Computed single-residue variants of an antibody Fv against a cupin domain protein

Target, a cupin type-2 domain-containing protein from Diphyllobothriidae (its residues carry no prefix below): MWYVCANHKLFQLKCVLKTCPEVFNDEEARAAHSLSQHGIDIQEDVLARIPSLFQGYSCIPYTFNPGMVFGEHSHNVDKKDVVVSGELEFTMYGETVVLKDGDTLVVPKGVRHAAKVVGSRPVEFFDATKN

Starting antibody Fv (H: heavy chain, L: light chain, each numbered sequentially from its first residue): VH: QVQLQQSGTELMRPGASVKISCKAFGYIEPGDKINWMKQRPGQGLDWIGYIDLYSGEITNNRKFKGKATLTVDRSSSTAYMELSSLTSEDSAVYYCARSPPGGNGLDYWGQGTLVTVSA VL: DIVLTQSPTYLAVSLGQRATISCRASESLSRKVGSALHWYQQKPGQPPKLLIYRASYLQSGIPARFSGSGSRTDFTLTINPVETDDVATYYCQQSLKTPWTFGSGTKLEIK

Predicted starting complex, target first:
Amino acid sequence: MWYVCANHKLFQLKCVLKTCPEVFNDEEARAAHSLSQHGIDIQEDVLARIPSLFQGYSCIPYTFNPGMVFGEHSHNVDKKDVVVSGELEFTMYGETVVLKDGDTLVVPKGVRHAAKVVGSRPVEFFDATKN
Amino acid sequence: QVQLQQSGTELMRPGASVKISCKAFGYIEPGDKINWMKQRPGQGLDWIGYIDLYSGEITNNRKFKGKATLTVDRSSSTAYMELSSLTSEDSAVYYCARSPPGGNGLDYWGQGTLVTVSA
Amino acid sequence: DIVLTQSPTYLAVSLGQRATISCRASESLSRKVGSALHWYQQKPGQPPKLLIYRASYLQSGIPARFSGSGSRTDFTLTINPVETDDVATYYCQQSLKTPWTFGSGTKLEIK
């Protein structure tokens, strides 16, 4: 089983704090709300949770520059990814989404997918392979 | 997995040009770059620049602008570096090395190409 | 250009002891995830070999007696315990800003 993070599927992003009902139309507004109202820096929170999110996985950090394109391909291993910072356009199962700060995804082995760094910031992310 | 094979030793005269090859074997991913380094005997490493194997996009060290020209033949997965107007200061071992996208260093290196410039 | 200053230039250690090599950058090498600082080993007559990437990540196939630490401008490569196979020159390298630059190197010898 896999899933794409759905917090942006309806053109709205949910607050990172589960008990907060606020939604946002862009990541900048969400990040500002998280910090000002909850004292949560989303990028630091994601970084602090990496050990627990991927327990039993080998995580490797990557930085991809704006404009980087990864054409359609697949892997022979299952992967989990988390975007720490930046905007990653991801295409899989005929669907295209933009993953942003804190979004995670599962890419099953053999499934074809493509990705592209969009926006002006580099994408900083972890790629995890199960041990 | 990836192996980089460089062309052999070059014995050159001042004022000539030389073209060094770096052929990649194995799986090459979009965004892989071939980097070139200069190392004179007993000295450290100078980064010359890199070229993207897919797009041919180049980033050069200004120190080598006008000296080194980087090209790629995508169909053969071969990167080239041409050194022009050779002088004795260009006598060195030149390495190619891969940097995959993602910022995790130079993971595979060629064996080096010795260039000797003498009158 | 980012300058990397290595110390010491020359290091002689006994077998089984700890070796510590320093690399200092003229500006911060921090990224959101780790640092853009890498360590290489170069044995005589061979190309450099990647040991450590992003300051502290061990490259596949490198013995666990190699480790890296540090952040921002100050970085350390540690070899513990030192073995005869470790006779080499060690370089740090930054990939934060082009031109990419190397430290001047640290030569390790066995007493």

All structures and binding outcomes below were computed, not measured in an experiment.

1. The first variant carried a change from G to I at position H:102, in CDR-H3. In the starting design, which served as the first reference, H:G102 formed a backbone-to-backbone hydrogen bond with target T63. With I in its place, the antibody was far less likely to bind, by the model, and the reference stayed as it was. The complex was not placed with confidence, so no new contacts could be read. A likely reason is that the bulky side chain did not fit where G had none.

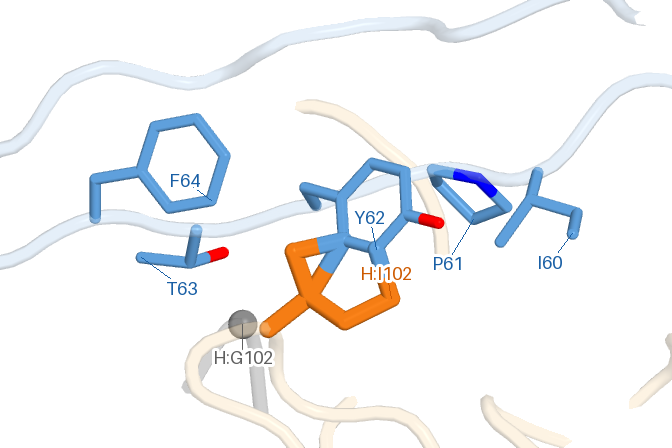
H:G102 to I, with the old side chain in gray, the new one in orange and target residues P61, Y62, T63 and F64 in blue. Dashes in these pictures mark polar contacts in a single prediction; a bond that most other predictions lack is treated as absent in the text.

2. The next variant changed R to F at position L:31, in CDR-L1. The R packed against T63 and formed a salt bridge with the acidic E124. By the model, the variant was far less likely to bind than the reference, which was kept. Its pose was too uncertain to show what F touched. F has no charge to pair with E124, but the contacts do not settle whether that loss or the shape of the ring was responsible.

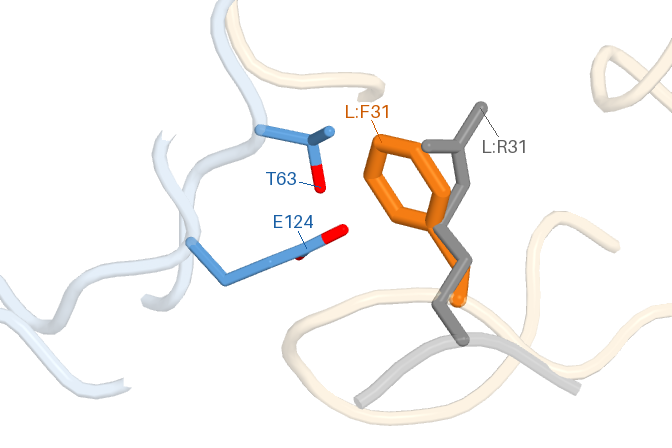
L:R31 to F, laid onto the earlier design's pose, with target residues T63 and E124.

3. At position L:57, in CDR-L2, Y was changed to W. L:Y57 had packed against P61. The model scarcely separated the two designs: the variant was about as likely to bind as the reference, and it was not carried forward. L:W57 still packed against P61, added contact with F126 and formed a hydrogen bond to the backbone of C59, while L:Y53 newly packed against I60. One aromatic residue probably did much the same job as the other here, and the extra contacts brought no predicted gain.

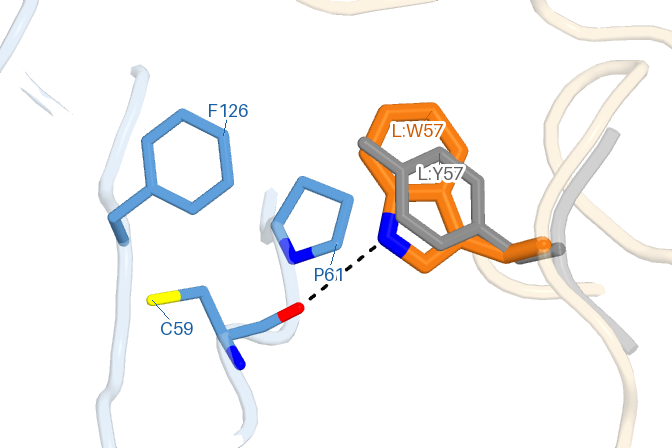
L:Y57 to W, with target residues C59, P61 and F126.

4. This variant replaced R with I at position L:54, also in CDR-L2. The R packed against P61 and Y62 and made a hydrogen bond to T63. The change left the antibody far less likely to bind, by the model, so the reference did not move. No trustworthy arrangement of the interface emerged. The side chain of I is nonpolar and cannot replace the hydrogen bond to T63, which probably contributed to the result.

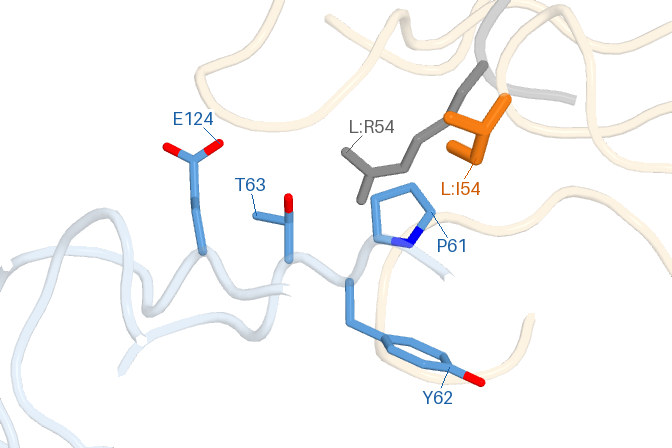
L:R54 to I, with target residues P61, Y62, T63 and E124.

5. Position H:102 was changed again, this time from G to V. The reference still had G there, with its backbone hydrogen bond to T63. Again the variant was far less likely to bind, by the model, and it was set aside. The predicted placement was unreliable, leaving no contacts to compare. V is smaller than I but still branched and much larger than G, so crowding remains a plausible reason.

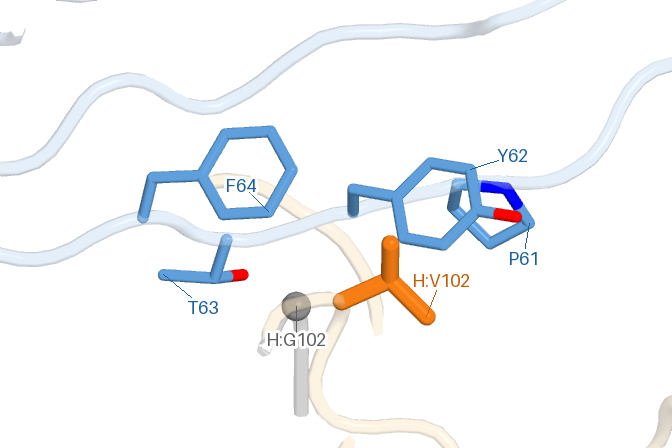
H:G102 to V, laid onto the earlier design's pose, with target residues P61, Y62, T63 and F64.

6. In CDR-L1, A was changed to F at position L:36. The small A had no steady contact with the target. The variant was more likely to bind, by the model, and became the new reference. L:F36 packed against T63, and neighboring L:V33 gained packing against E124 and a hydrogen bond to it through its own backbone. In exchange, L:R31 no longer packed against T63, nor L:R54 against Y62. The larger aromatic side chain probably helped by filling space beside T63 that A had left open.

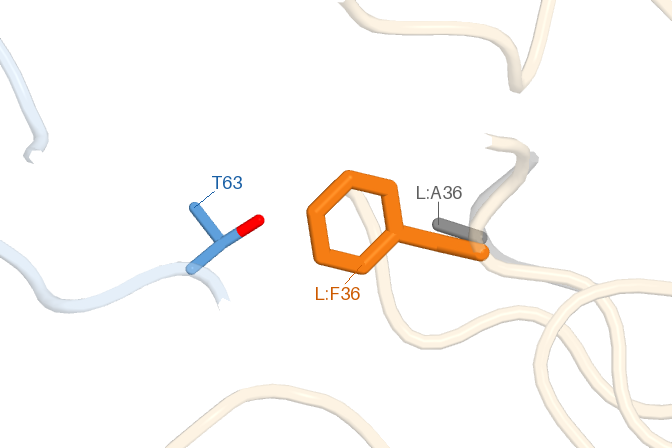
L:A36 to F, with target residue T63.

7. Built on the design with L:F36, this variant changed R to N at position L:54. The R packed against P61 and kept its hydrogen bond to T63. By the model, the antibody became far less likely to bind, and the reference was retained. L:N54 made only slight contact with P61 and lost the bond to T63. Elsewhere, L:R31 gave up its salt bridge with E124 for simple packing, L:K32 exchanged its contacts with Q43 and S85 for a salt bridge with E44, and H:P101 gained packing against F70. N is polar but shorter than R, and probably could not reach as far.

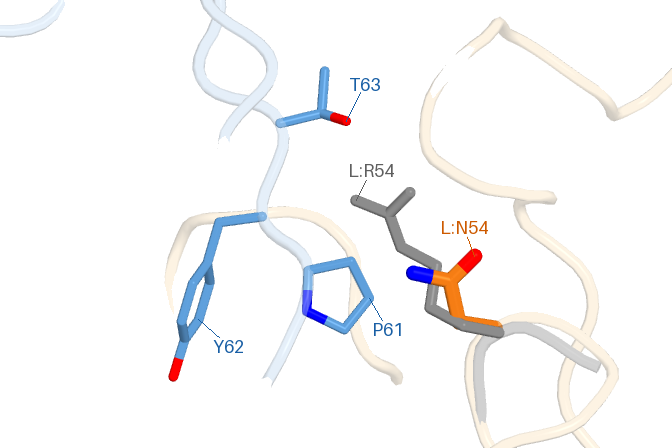
L:R54 to N, with target residues P61, Y62 and T63.

8. The change here was from G to D at position H:102, where the backbone of G was still bonded to that of T63. The result was an antibody far less likely to bind, by the model, and the reference stood. The model could not settle on a pose. D adds both a side chain and a negative charge; since uncharged I and V had also done badly at this position, the presence of any side chain may matter more than its charge.

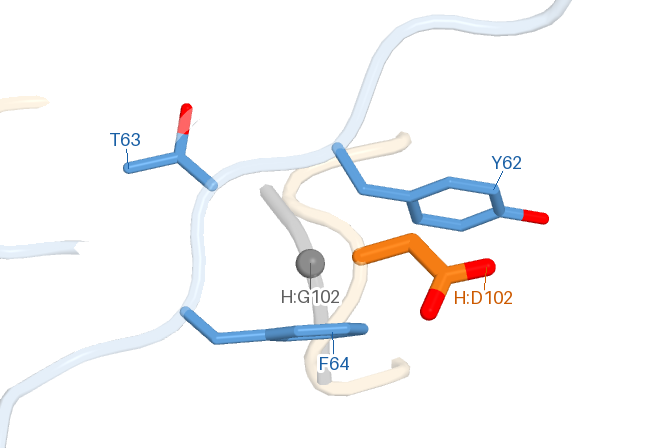
H:G102 to D, laid onto the earlier design's pose, with target residues Y62, T63 and F64.

9. At position L:36, F was changed to Y, which adds a hydroxyl group to the same ring. L:F36 had packed against T63. This variant was less likely to bind than the reference, by the model, though the drop was smaller than for the changes at H:102; F was kept. L:Y36 still packed against T63 and also formed a hydrogen bond to it. Meanwhile L:K32 moved from Q43 and S85 to a salt bridge with E44, and L:Y53 packed against I60. The gained hydrogen bond did not make up for the rest, and the contacts do not fully explain why.

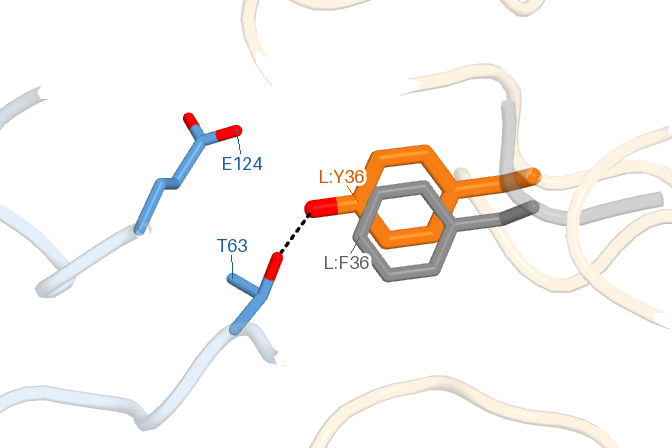
L:F36 to Y, with target residues T63 and E124.

10. This variant changed G to Y at position H:31, in CDR-H1. The G made only marginal contact with M68. With Y, the antibody was more likely to bind, by the model, and this design became the reference. H:Y31 packed against M68 and F70 and made a hydrogen bond to the backbone of V69, while L:Y53 picked up contact with I60. A large aromatic side chain with a polar group probably suited this stretch, which offers both nonpolar surface and an exposed backbone.

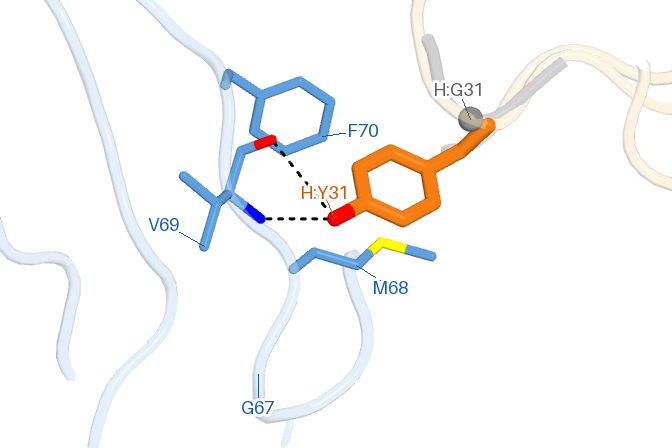
H:G31 to Y, with target residues G67, M68, V69 and F70.

11. The same position, H:31, was then changed from Y to L. At stake were the packing against M68 and F70 and the hydrogen bond to the backbone of V69. The variant was far less likely to bind, by the model, and Y was retained. How L would sit could not be predicted with any assurance. L is nonpolar like much of this surface, but it has neither the aromatic ring nor the hydroxyl of Y, and one or both probably mattered.

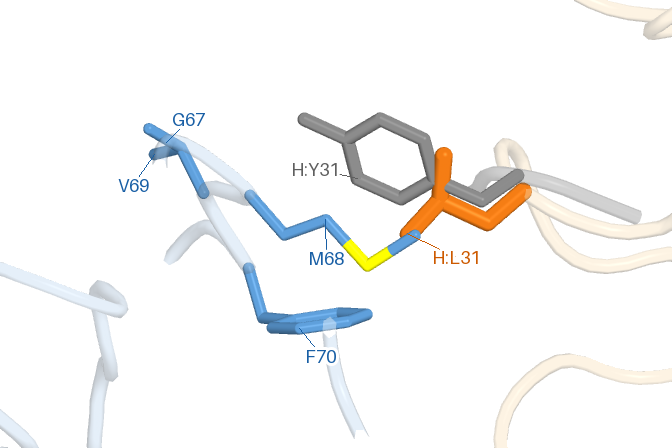
H:Y31 to L, laid onto the earlier design's pose, with target residues G67, M68, V69 and F70.

12. Position H:102 was changed from G to R, the largest side chain placed there. The G still held its backbone hydrogen bond to T63. Once more the antibody was far less likely to bind, by the model, leaving the reference in place. The interface could not be resolved reliably. With I, V, D and R all faring badly, the shared feature is a side chain where G has none, which fits a tight site.

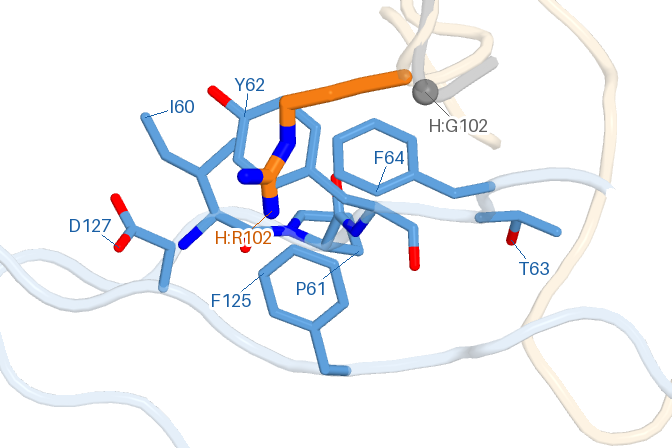
H:G102 to R, laid onto the earlier design's pose, with target residues I60, P61, Y62, T63, F64, F125 and D127.

13. The change from R to N at position L:54 was repeated, now with H:Y31 present. The R again packed against P61 and bonded to T63. The variant was far less likely to bind, by the model, and was not adopted. L:N54 kept its packing against P61 but not the hydrogen bond to T63. On the heavy chain, H:Y31 lost M68 and its bond to V69, and H:P101 lost M68, while H:Y27, H:E29 and H:P30 turned to N76, H75 and H73. The lost bond to T63, common to both tests of N, is the likeliest reason.

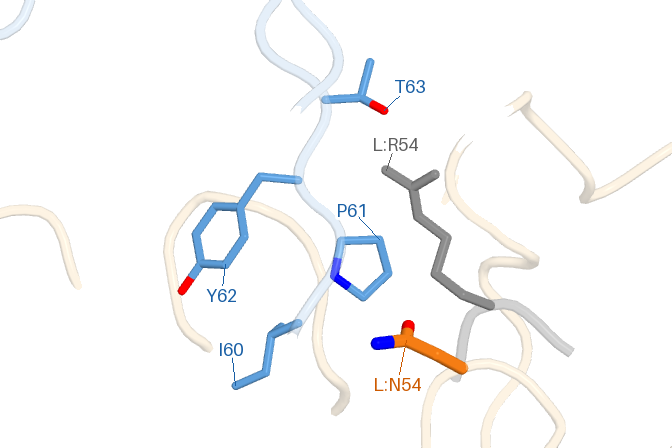
L:R54 to N, in the design carrying H:Y31, with target residues I60, P61, Y62 and T63.

14. At position L:31, R was changed to N. In this reference the R had only marginal contact with P122 and E124, without the salt bridge seen in the starting design. The variant was nonetheless far less likely to bind, by the model, and R stayed. The predicted pose was not dependable. Because R had been touching so little, the contacts do not explain the size of the drop.

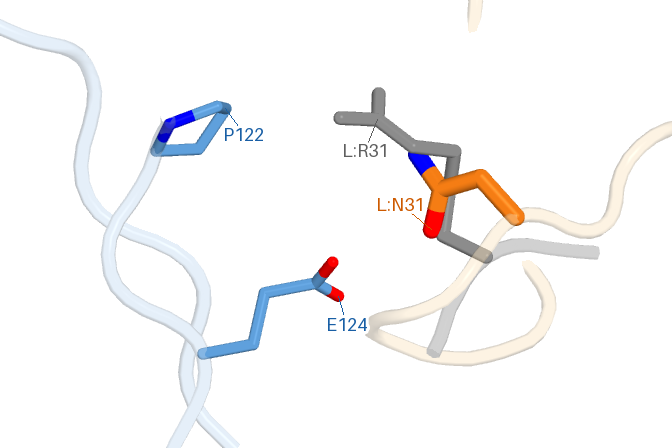
L:R31 to N, laid onto the earlier design's pose, with target residues P122 and E124.

15. The last variant changed R to G at the same position, L:31, removing the side chain and its charge. The R it replaced had the same marginal contact with P122 and E124. This antibody was more likely to bind, by the model, and replaced the reference. L:G31 itself only grazed E124, but L:V33 gained packing against F125. Removing the bulky R may have let L:V33 settle closer to that nonpolar ring.

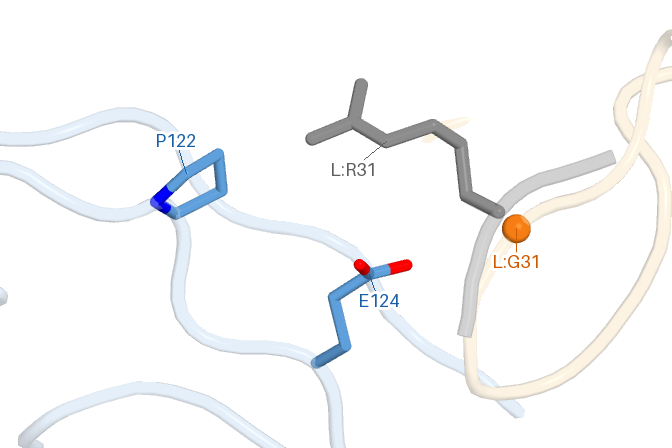
L:R31 to G, with target residues P122 and E124.

The best design overall was therefore the last one, which differs from the start by G to Y at H:31, R to G at L:31 and A to F at L:36. By the model, it was far more likely to bind than the starting design.

Final antibody Fv: VH: QVQLQQSGTELMRPGASVKISCKAFGYIEPYDKINWMKQRPGQGLDWIGYIDLYSGEITNNRKFKGKATLTVDRSSSTAYMELSSLTSEDSAVYYCARSPPGGNGLDYWGQGTLVTVSA VL: DIVLTQSPTYLAVSLGQRATISCRASESLSGKVGSFLHWYQQKPGQPPKLLIYRASYLQSGIPARFSGSGSRTDFTLTINPVETDDVATYYCQQSLKTPWTFGSGTKLEIK

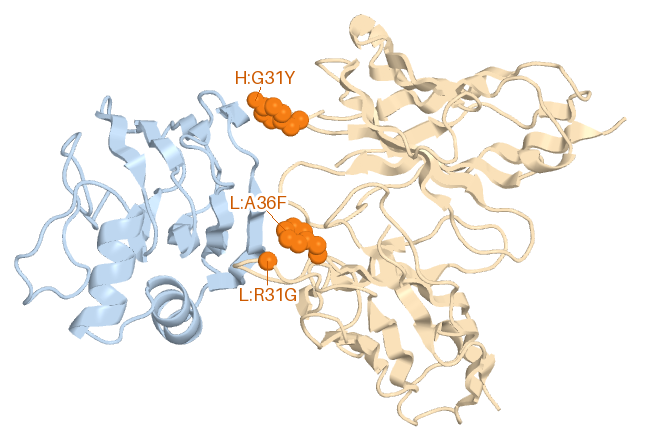
The whole final complex, with the target in pale blue, the binder in pale orange and the side chains that differ from the start as orange spheres.

What the predictions favor against this target

The predicted interface centers on the strand residues from P61 to F70, together with E124 to F126. At H:102, the predictions favor G: its backbone bonds to T63, and all four side chains tried there did far worse. At H:31, they favor Y, which meets M68, V69 and F70; neither G nor L matched it.

At L:54, R is favored for reaching T63 while packing against P61. I and N both failed, so a side chain that is long and able to form hydrogen bonds seems to be needed. At L:36, a large, fully nonpolar aromatic residue beside T63 is preferred: F did better than A, and better than Y despite the extra hydrogen bond of Y. At L:57, Y and W were nearly interchangeable against P61.

Position L:31 calls for caution. G did best, but it was tested only after the changes at L:36 and H:31, whereas F was tested only before them. N failed where G succeeded, so loss of charge alone cannot account for the results.

Other contacts in the final model were never tested by change: H:P101 against F64 and M68, H:N104 bonded to the backbone of P61, L:K32 with Q43 and E124, and L:V33 among P61, V84 and F125. They are reasonable to keep, but their importance is unproven. The clearest things to avoid are any side chain at H:102, a short or nonpolar residue at L:54, and the assumption that an added contact always improves predicted binding.